Editing a nanobody against a Mycobacteriaceae glutaredoxin family protein

Target, a glutaredoxin family protein from Mycobacteriaceae: MSVTATVYSKPGCPGCKWTKDLLTAHDVPVTEYDVTADPAAYDRLGAIFHDLRRGAPMSAPVTVLMSEQGVETIFGPVTREHLGPHLRAALAANAA

Starting nanobody, numbered sequentially along the chain: EVQLVESGGGLVQAGGSLRLSCVASGITLSGRYMAWYRQPPGNERDWVATIWGGSTYYADSVKGRFTVSRDNAKNTLYLQMNSLEPEDTATYYCWDFLTDIWGQGTLVTVSS

This is the structural model for those sequences.
């Protein structure tokens, strides 16, 4: 599968659990960074908000999806609508 | 134990100024992503301002009138509120993203 995900998370975050469960159910490899335990990941999450969501407060989860379709940064829980296009692009690329 | 304690609220006439403080214990504020929120009577909590490192961000409704800052030596977050309007009447909260801890709030009432 050519879809991969990086998830920035916090403990006790239901949206973070939902996101990881959805990605795992679709066999998407997940790299998870707990921003409460990893200062570098905390700083990277801040930079994502600085670059992409100026004027919005920082939140979790944030997921970076990478696939043949490209890179998509998702703020809040990942849904099937977010994931579907990436999965379809990966299937099309493998068939080619 | 992480605690955030807001103070400095009160009654002020329109056009006036107030400085709110949020004293933190159990965490060091330096460099942290911190925010001020406010809850007007009978309404939902609204984002007001954010500070992260050297960067500050403001909701459009307060931009140019409010300034967020921090004093690392005192482990305190500030909200300087100028040119206050009756619409600024609310309970003001500070918030730490990393711990998801809120203060207890401080009431600001702006009279015309």
């Amino acid at each position: 599968m050519s879809v991969t995900a990086t998830v920035y998370s916090k403990p006790g975050c239901p949206g973070c659990k939902w996101t990881k469960d959805l990605l795992t159910a679709h066999d998407v490899p997940v790299t998870e960074y707990d921003v409460t335990a990893d200062p570098a990941a905390y700083d990277r999450l801040g930079a994502i908000f600085h670059d992409l969501r100026r004027g919005a407060p920082m939140s979790a989860p944030v997921t970076v999806l990478m696939s043949e379709q490209g890179v998509e940064t998702i703020f809040g829980p990942v849904t099937r609508e977010h994931l579907g296009p990436h999965l379809r692009a990966a299937l099309a690329a493998n068939a080619a | 134990e992480v605690q955030l304690v807001e103070s400095g609220g009160g009654l002020v006439q329109a056009g006036g100024s107030l400085r709110l403080s949020c004293v933190a214990s159990g965490i060091t504020l330096s460099g942290r992503y911190m925010a001020w929120y406010r809850q007007p009577p009978g309404n939902e909590r609204d984002w007001v301002a954010t500070i992260w490192g050297g960067s500050t961000y403001y909701a459009d409704s307060v931009k140019g009138r409010f300034t967020v800052s921090r004093d690392n030596a005192k482990n305190t977050l500030y909200l300087q509120m100028n040119s206050l309007e009756p619409e600024d009447t609310a309970t003001y909260y500070c918030w730490d993203f990393l711990t998801d801890i809120w203060g207890q709030g401080t009431l600001v009432t702006v009279s015309s």

All structures and binding outcomes here are computed predictions, not measurements.

1. The binder's Arg32, in CDR1, grazes target Tyr42, while its Tyr57, in CDR2, hydrogen-bonds to target His50 and rests against Arg54. Is R32V/Y57S expected to weaken binding? Prediction: Yes, weaker. The design has no reliable pose. Losing the tyrosine's contacts is a plausible cause, but the two edits cannot be separated.

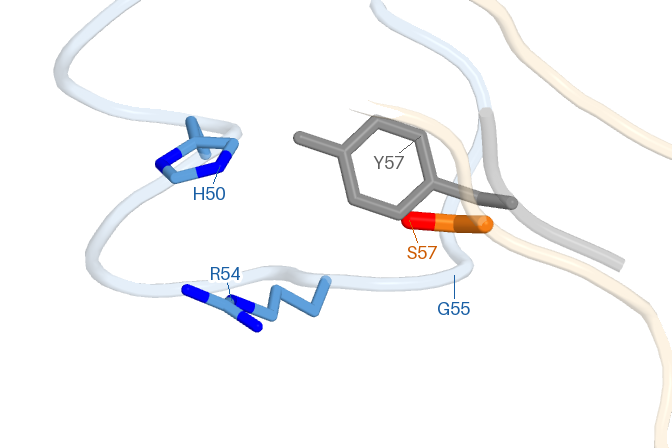
Y57S near target His50, Arg54 and Gly55, with the old side chain gray, the new one orange and target residues blue. Throughout, dashed lines are the polar contacts of just the one model drawn; the description keeps to bonds found in a majority of the models.

2. The binder's Ser55, in CDR2, just reaches target His50. Is S55R likely to improve, impair or maintain binding? Prediction: Likely impairs. The binder's placement becomes uncertain. A flexible, positively charged side chain may be a poor neighbor for this histidine.

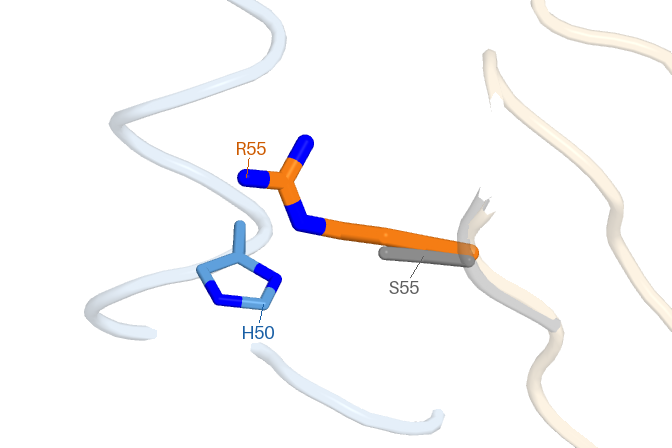
S55R laid onto the earlier design's pose, beside target His50.

3. The binder's Phe97, in CDR3, sits among target Lys10, Tyr42, Leu45, Met58 and Ser59, and its backbone hydrogen-bonds to Lys10. Is F97P modeled as affinity-enhancing, affinity-reducing or neutral? Prediction: Affinity-reducing. No convincing complex emerges. Proline probably fills less of this site and may distort the hydrogen-bonded backbone.

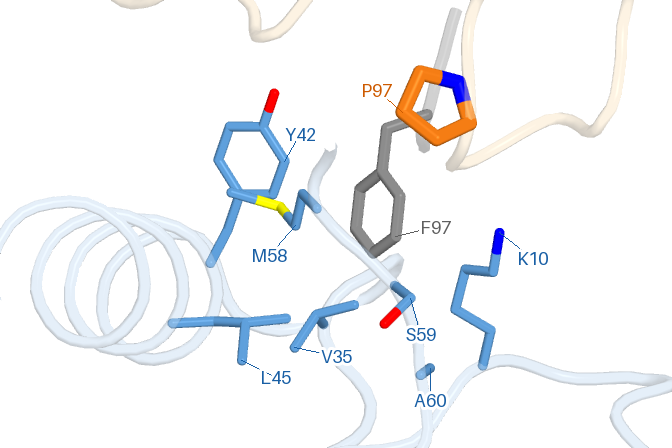
F97P laid onto the earlier design's pose, among target Lys10, Tyr42, Leu45 and Met58.

4. The binder's Gly31, in CDR1, brushes target Tyr42, which the binder's Phe97 also contacts. Is predicted binding up, down or flat after G31I/F97Y? Prediction: Down. The pose is unresolved. Either added bulk at the glycine or a hydroxyl in a largely nonpolar site could be responsible.

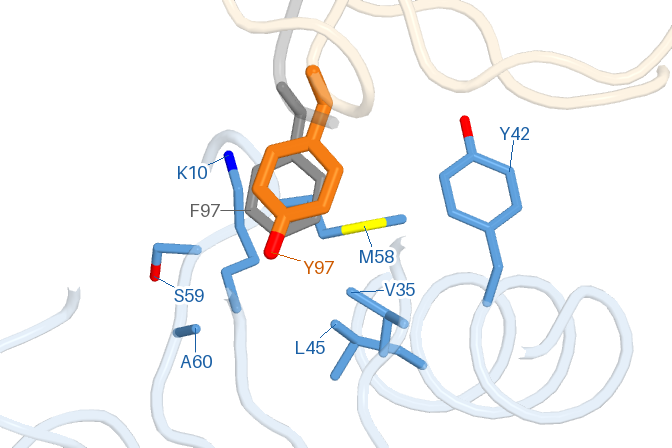
F97Y among target Lys10, Tyr42, Leu45 and Met58.

5. In CDR2, the binder's Thr50 lightly touches target Pro57, and its Tyr57 hydrogen-bonds to target His50. With T50R/Y57F, is modeled binding tightened or loosened? Prediction: Loosened, by the look of it. No dependable pose results. Phenylalanine lacks the hydrogen-bonding hydroxyl and arginine may crowd the interface, so either edit could contribute.

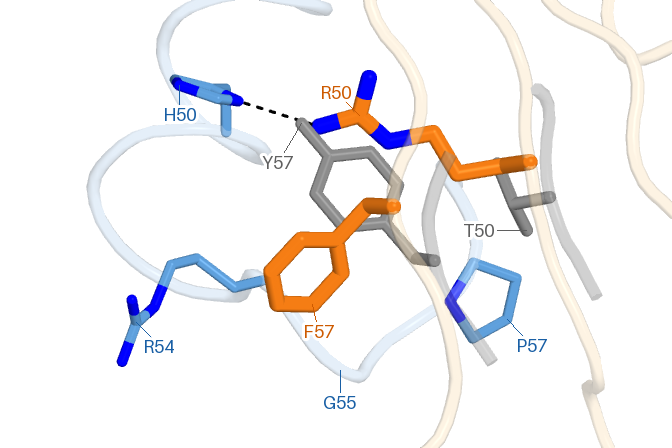
T50R/Y57F near target His50, Arg54 and Pro57.

6. The binder's Leu98, in CDR3, lies against target Val35, Thr36 and Tyr42. Is L98R expected to weaken binding? Prediction: Yes, weaker. The binder cannot be placed with confidence. Arginine's broad guanidinium group may fit this patch poorly.

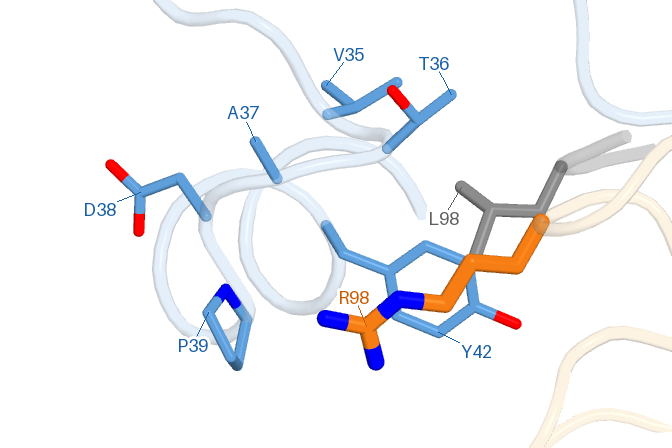
L98R near target Val35, Thr36 and Tyr42.

7. The binder's Trp52, in CDR2, covers Asp43, Gly46, Ala47 and His50 on a target helix. Is W52T likely to improve, impair or maintain binding? Prediction: Likely impairs. No clear pose emerges, and the start remains the best design so far. The small glycine and alanine probably leave a shallow surface that a broad ring can cover and threonine cannot.

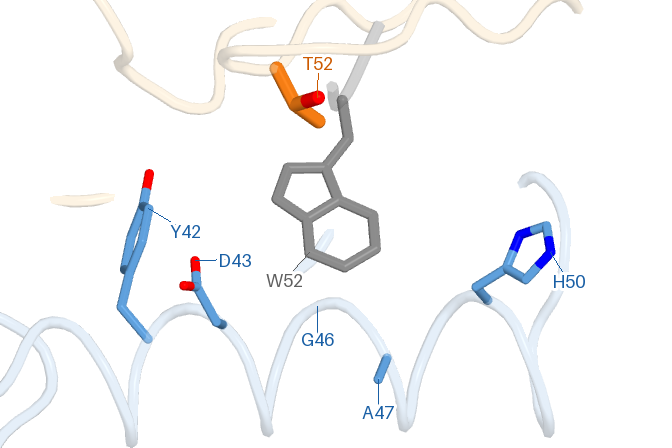
W52T beside target Asp43, Gly46, Ala47 and His50.

8. The binder's Tyr33, in CDR1, contacts target Pro57 and Met58 and hydrogen-bonds to the backbone of Ala56 and Met58. Its own backbone bonds to target Tyr42. Is Y33I modeled as affinity-enhancing, affinity-reducing or neutral? Prediction: Strongly affinity-enhancing. Ile33 keeps only the Tyr42 hydrogen bond and nestles against target Tyr42 and Met58. Binder Thr50 and Tyr57 now reach target Phe49, and binder Phe97 reaches target Ala60. A compact hydrophobic side chain may let the surfaces settle closer, outweighing the lost bonds. Y33I is carried forward.

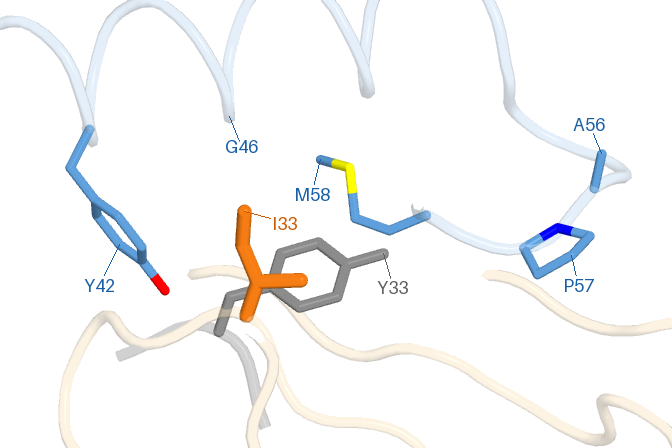
Y33I among target Tyr42, Ala56, Pro57 and Met58.

9. In the best design so far, Ser55 still only skims target His50. Is predicted binding up, down or flat after S55W? Prediction: Up. Trp55 rests against the histidine, probably because its ring offers a contact surface that serine lacks. S55W is carried forward.

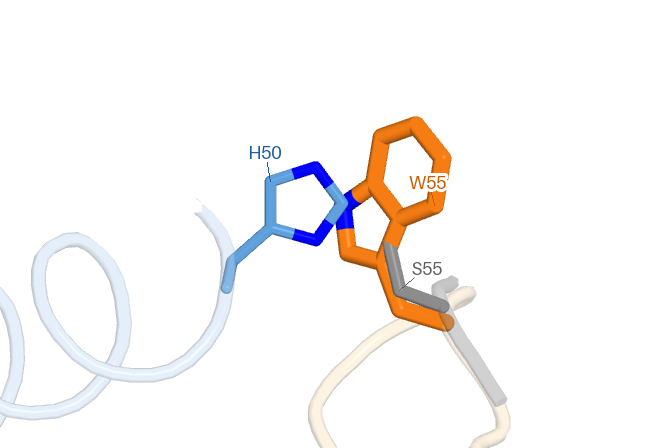
S55W beside target His50.

10. The binder's Leu98 contacts target Val35, Thr36 and Tyr42. With L98I, is modeled binding tightened or loosened? Prediction: Greatly loosened, by the look of it. Ile98 touches the same residues, but binder Thr50 loses target Phe49 and binder Trp52 loses target His50. Branching next to the backbone may shift how the binder sits, though the local contacts do not explain so large a drop.

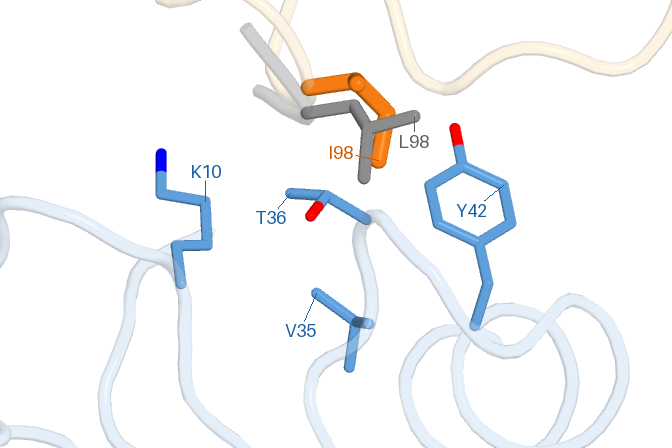
L98I near target Val35, Thr36 and Tyr42.

11. The binder's Trp55 leans on target His50. Is W55F expected to weaken binding? Prediction: No, binding is about unchanged. Phe55 makes the same contact, suggesting that a smaller aromatic ring suffices. The best design so far keeps Trp55.

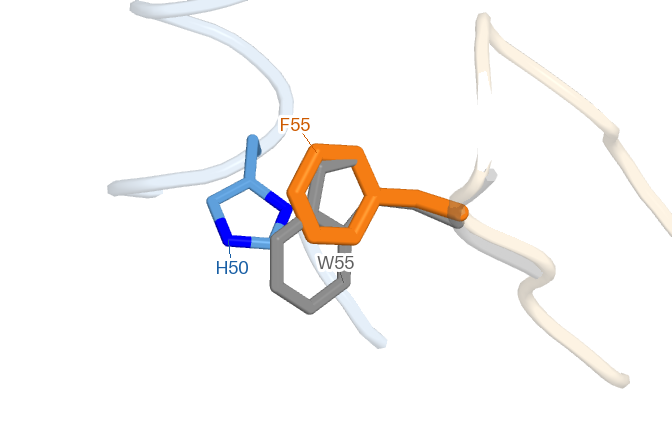
W55F beside target His50.

12. The binder's Arg32 makes only marginal contact with target Tyr42. Is R32T likely to improve, impair or maintain binding? Prediction: Likely impairs. Thr32 grazes the same tyrosine, so the contacts do not explain the loss. Arg32 stays.

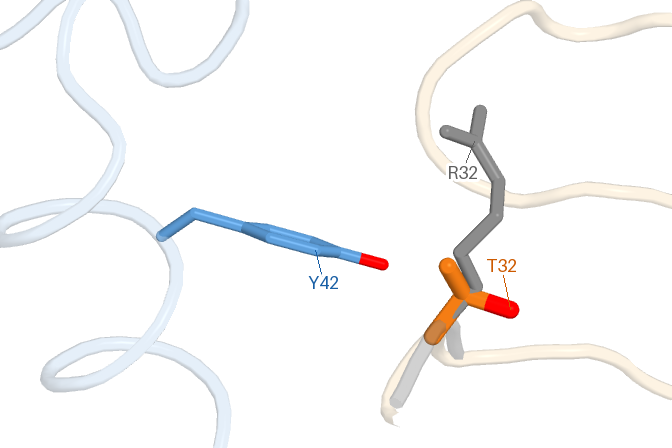
R32T beside target Tyr42.

13. The binder's Phe97 is surrounded by target Lys10, Tyr42, Leu45, Met58, Ser59 and Ala60. Is F97Y alone modeled as affinity-enhancing, affinity-reducing or neutral? Prediction: Strongly affinity-reducing. Tyr97 keeps the backbone hydrogen bond to target Lys10 and adds a bond to the backbone of Ser59, but loses Tyr42 and Ala60. Binder Thr50 and Trp95 gain target Met58, while binder Thr50 and Tyr57 lose target Phe49. Accommodating the hydroxyl seems to cost more in packing than its hydrogen bond repays.

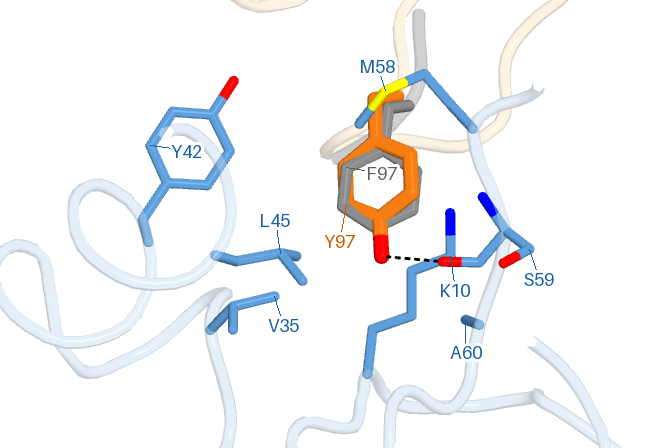
F97Y among target Lys10, Tyr42, Leu45, Met58, Ser59 and Ala60.

14. The binder's Gly31 brushes target Tyr42, and its Asp100, in CDR3, just reaches target Lys10. Is predicted binding up, down or flat after G31L/D100W? Prediction: Sharply down. No reliable complex is found. Both edits add bulk, and D100W removes a negative charge near the lysine, so either could be the cause.

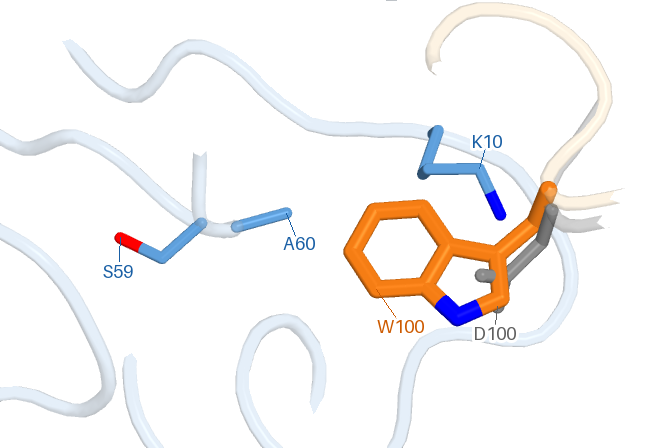
D100W near target Lys10, Ser59 and Ala60.

15. The binder's Ile33 fits against target Tyr42 and Met58, with a backbone hydrogen bond to that tyrosine. With I33R, is modeled binding tightened or loosened? Prediction: Much looser, it seems. The pose becomes uncertain. A long, charged side chain probably suits this snug, hydrophobic spot poorly.

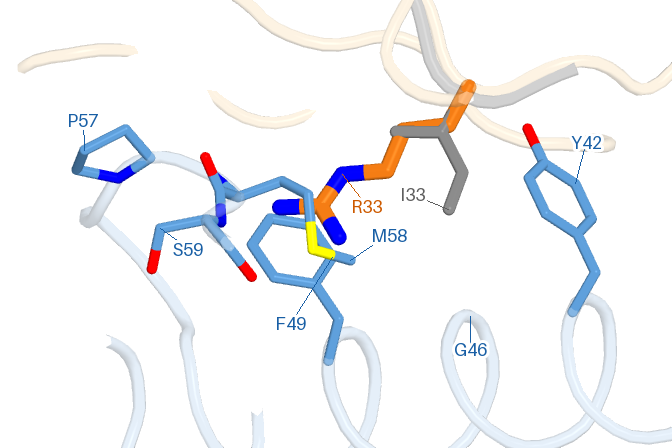
I33R laid onto the earlier design's pose, near target Tyr42, Phe49 and Met58.

16. In CDR3, the binder's Trp95 skims target Lys10 and Met58, and its Leu98 contacts target Val35, Thr36 and Tyr42. Is W95F/L98K expected to weaken binding? Prediction: No, binding is stronger. Phe95 has no persistent target contact, and Lys98 keeps target Thr36 and Tyr42 but loses Val35. Binder Thr50 and Trp52 gain target Met58, and Trp52 also gains target Asp43 while losing His50. Binder Thr50 and Tyr57 lose target Phe49. Repacking around Met58 may help, though neither edit can be credited alone. Both are carried forward.

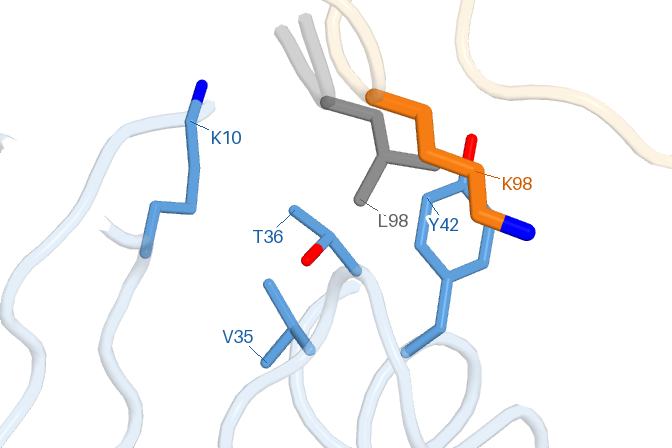
L98K near target Val35, Thr36 and Tyr42.

17. The binder's Thr28, in CDR1, makes no lasting contact with the target. Is T28I likely to improve, impair or maintain binding? Prediction: Likely maintains. Ile28 makes none either, which probably explains why the edit matters little. The best design so far keeps Thr28.

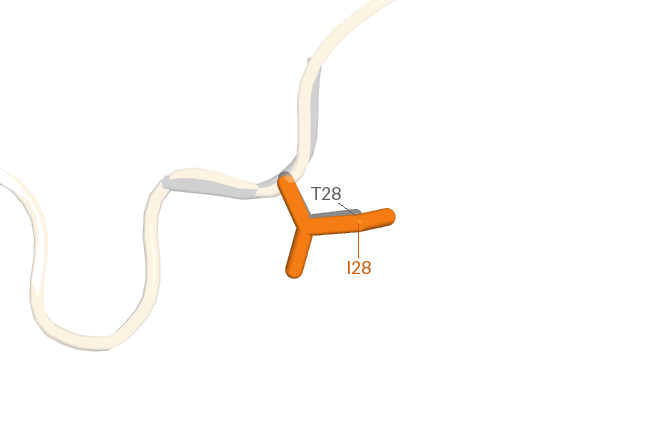
T28I, with no target residue close enough to be drawn.

18. The binder's Trp52 lies across target Asp43, Gly46, Ala47 and Met58, and its Trp55 meets target His50. Is W52H/W55S modeled as affinity-enhancing, affinity-reducing or neutral? Prediction: Strongly affinity-reducing. The design has no dependable pose. Shrinking both side chains probably uncovers much of the target helix, though each edit's share is unknown.

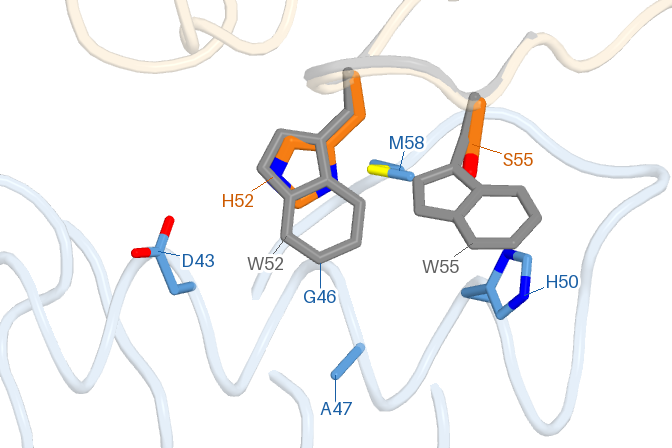
W52H/W55S laid onto the earlier design's pose, beside target Asp43, Gly46, Ala47, His50 and Met58.

The best design overall carries Y33I/S55W/W95F/L98K. It has a confidently modeled interface and is predicted to bind far better than the start.

Final sequence: EVQLVESGGGLVQAGGSLRLSCVASGITLSGRIMAWYRQPPGNERDWVATIWGGWTYYADSVKGRFTVSRDNAKNTLYLQMNSLEPEDTATYYCFDFKTDIWGQGTLVTVSS

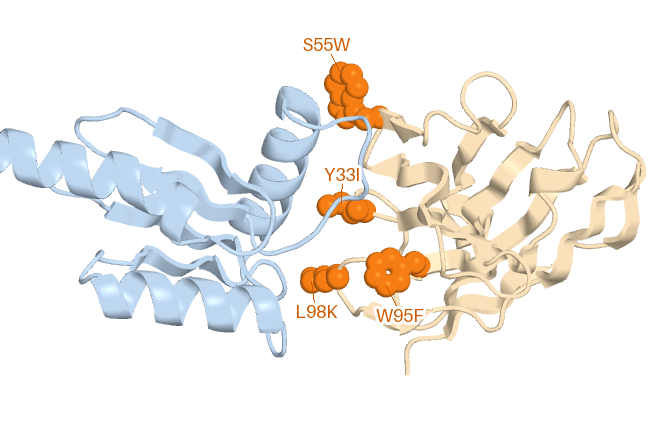
The whole final complex, with the target pale blue, the binder pale orange and side chains that differ from the start as orange spheres.

The predictions favor a binder that packs closely around target Tyr42 and Met58. That calls for a compact hydrophobic residue, isoleucine, at binder position 33 and phenylalanine at 97, their backbones hydrogen-bonded to target Tyr42 and Lys10 respectively. Along the target helix they favor aromatic binder residues: Trp52 over target Gly46 and Ala47, tryptophan or phenylalanine at 55 against target His50, and Tyr57 hydrogen-bonded to that histidine, although Tyr57 is never edited alone. Binder Lys98, against target Thr36 and Tyr42, is favored in combination with Phe95. Completing the modeled interface, the binder's framework Trp47 covers target Gly55 to Pro57, its Thr50 meets target Met58, and its Asp100 forms a salt bridge with target Lys10.

On the binder, the predictions argue against arginine at 33, 55 or 98, threonine at 32 or 52, proline or tyrosine at 97, and isoleucine at 98. Bulky residues at 31 are also suspect, though they appear only in paired edits. At both 33 and 97, the predictions favor a close nonpolar fit over extra hydrogen bonds.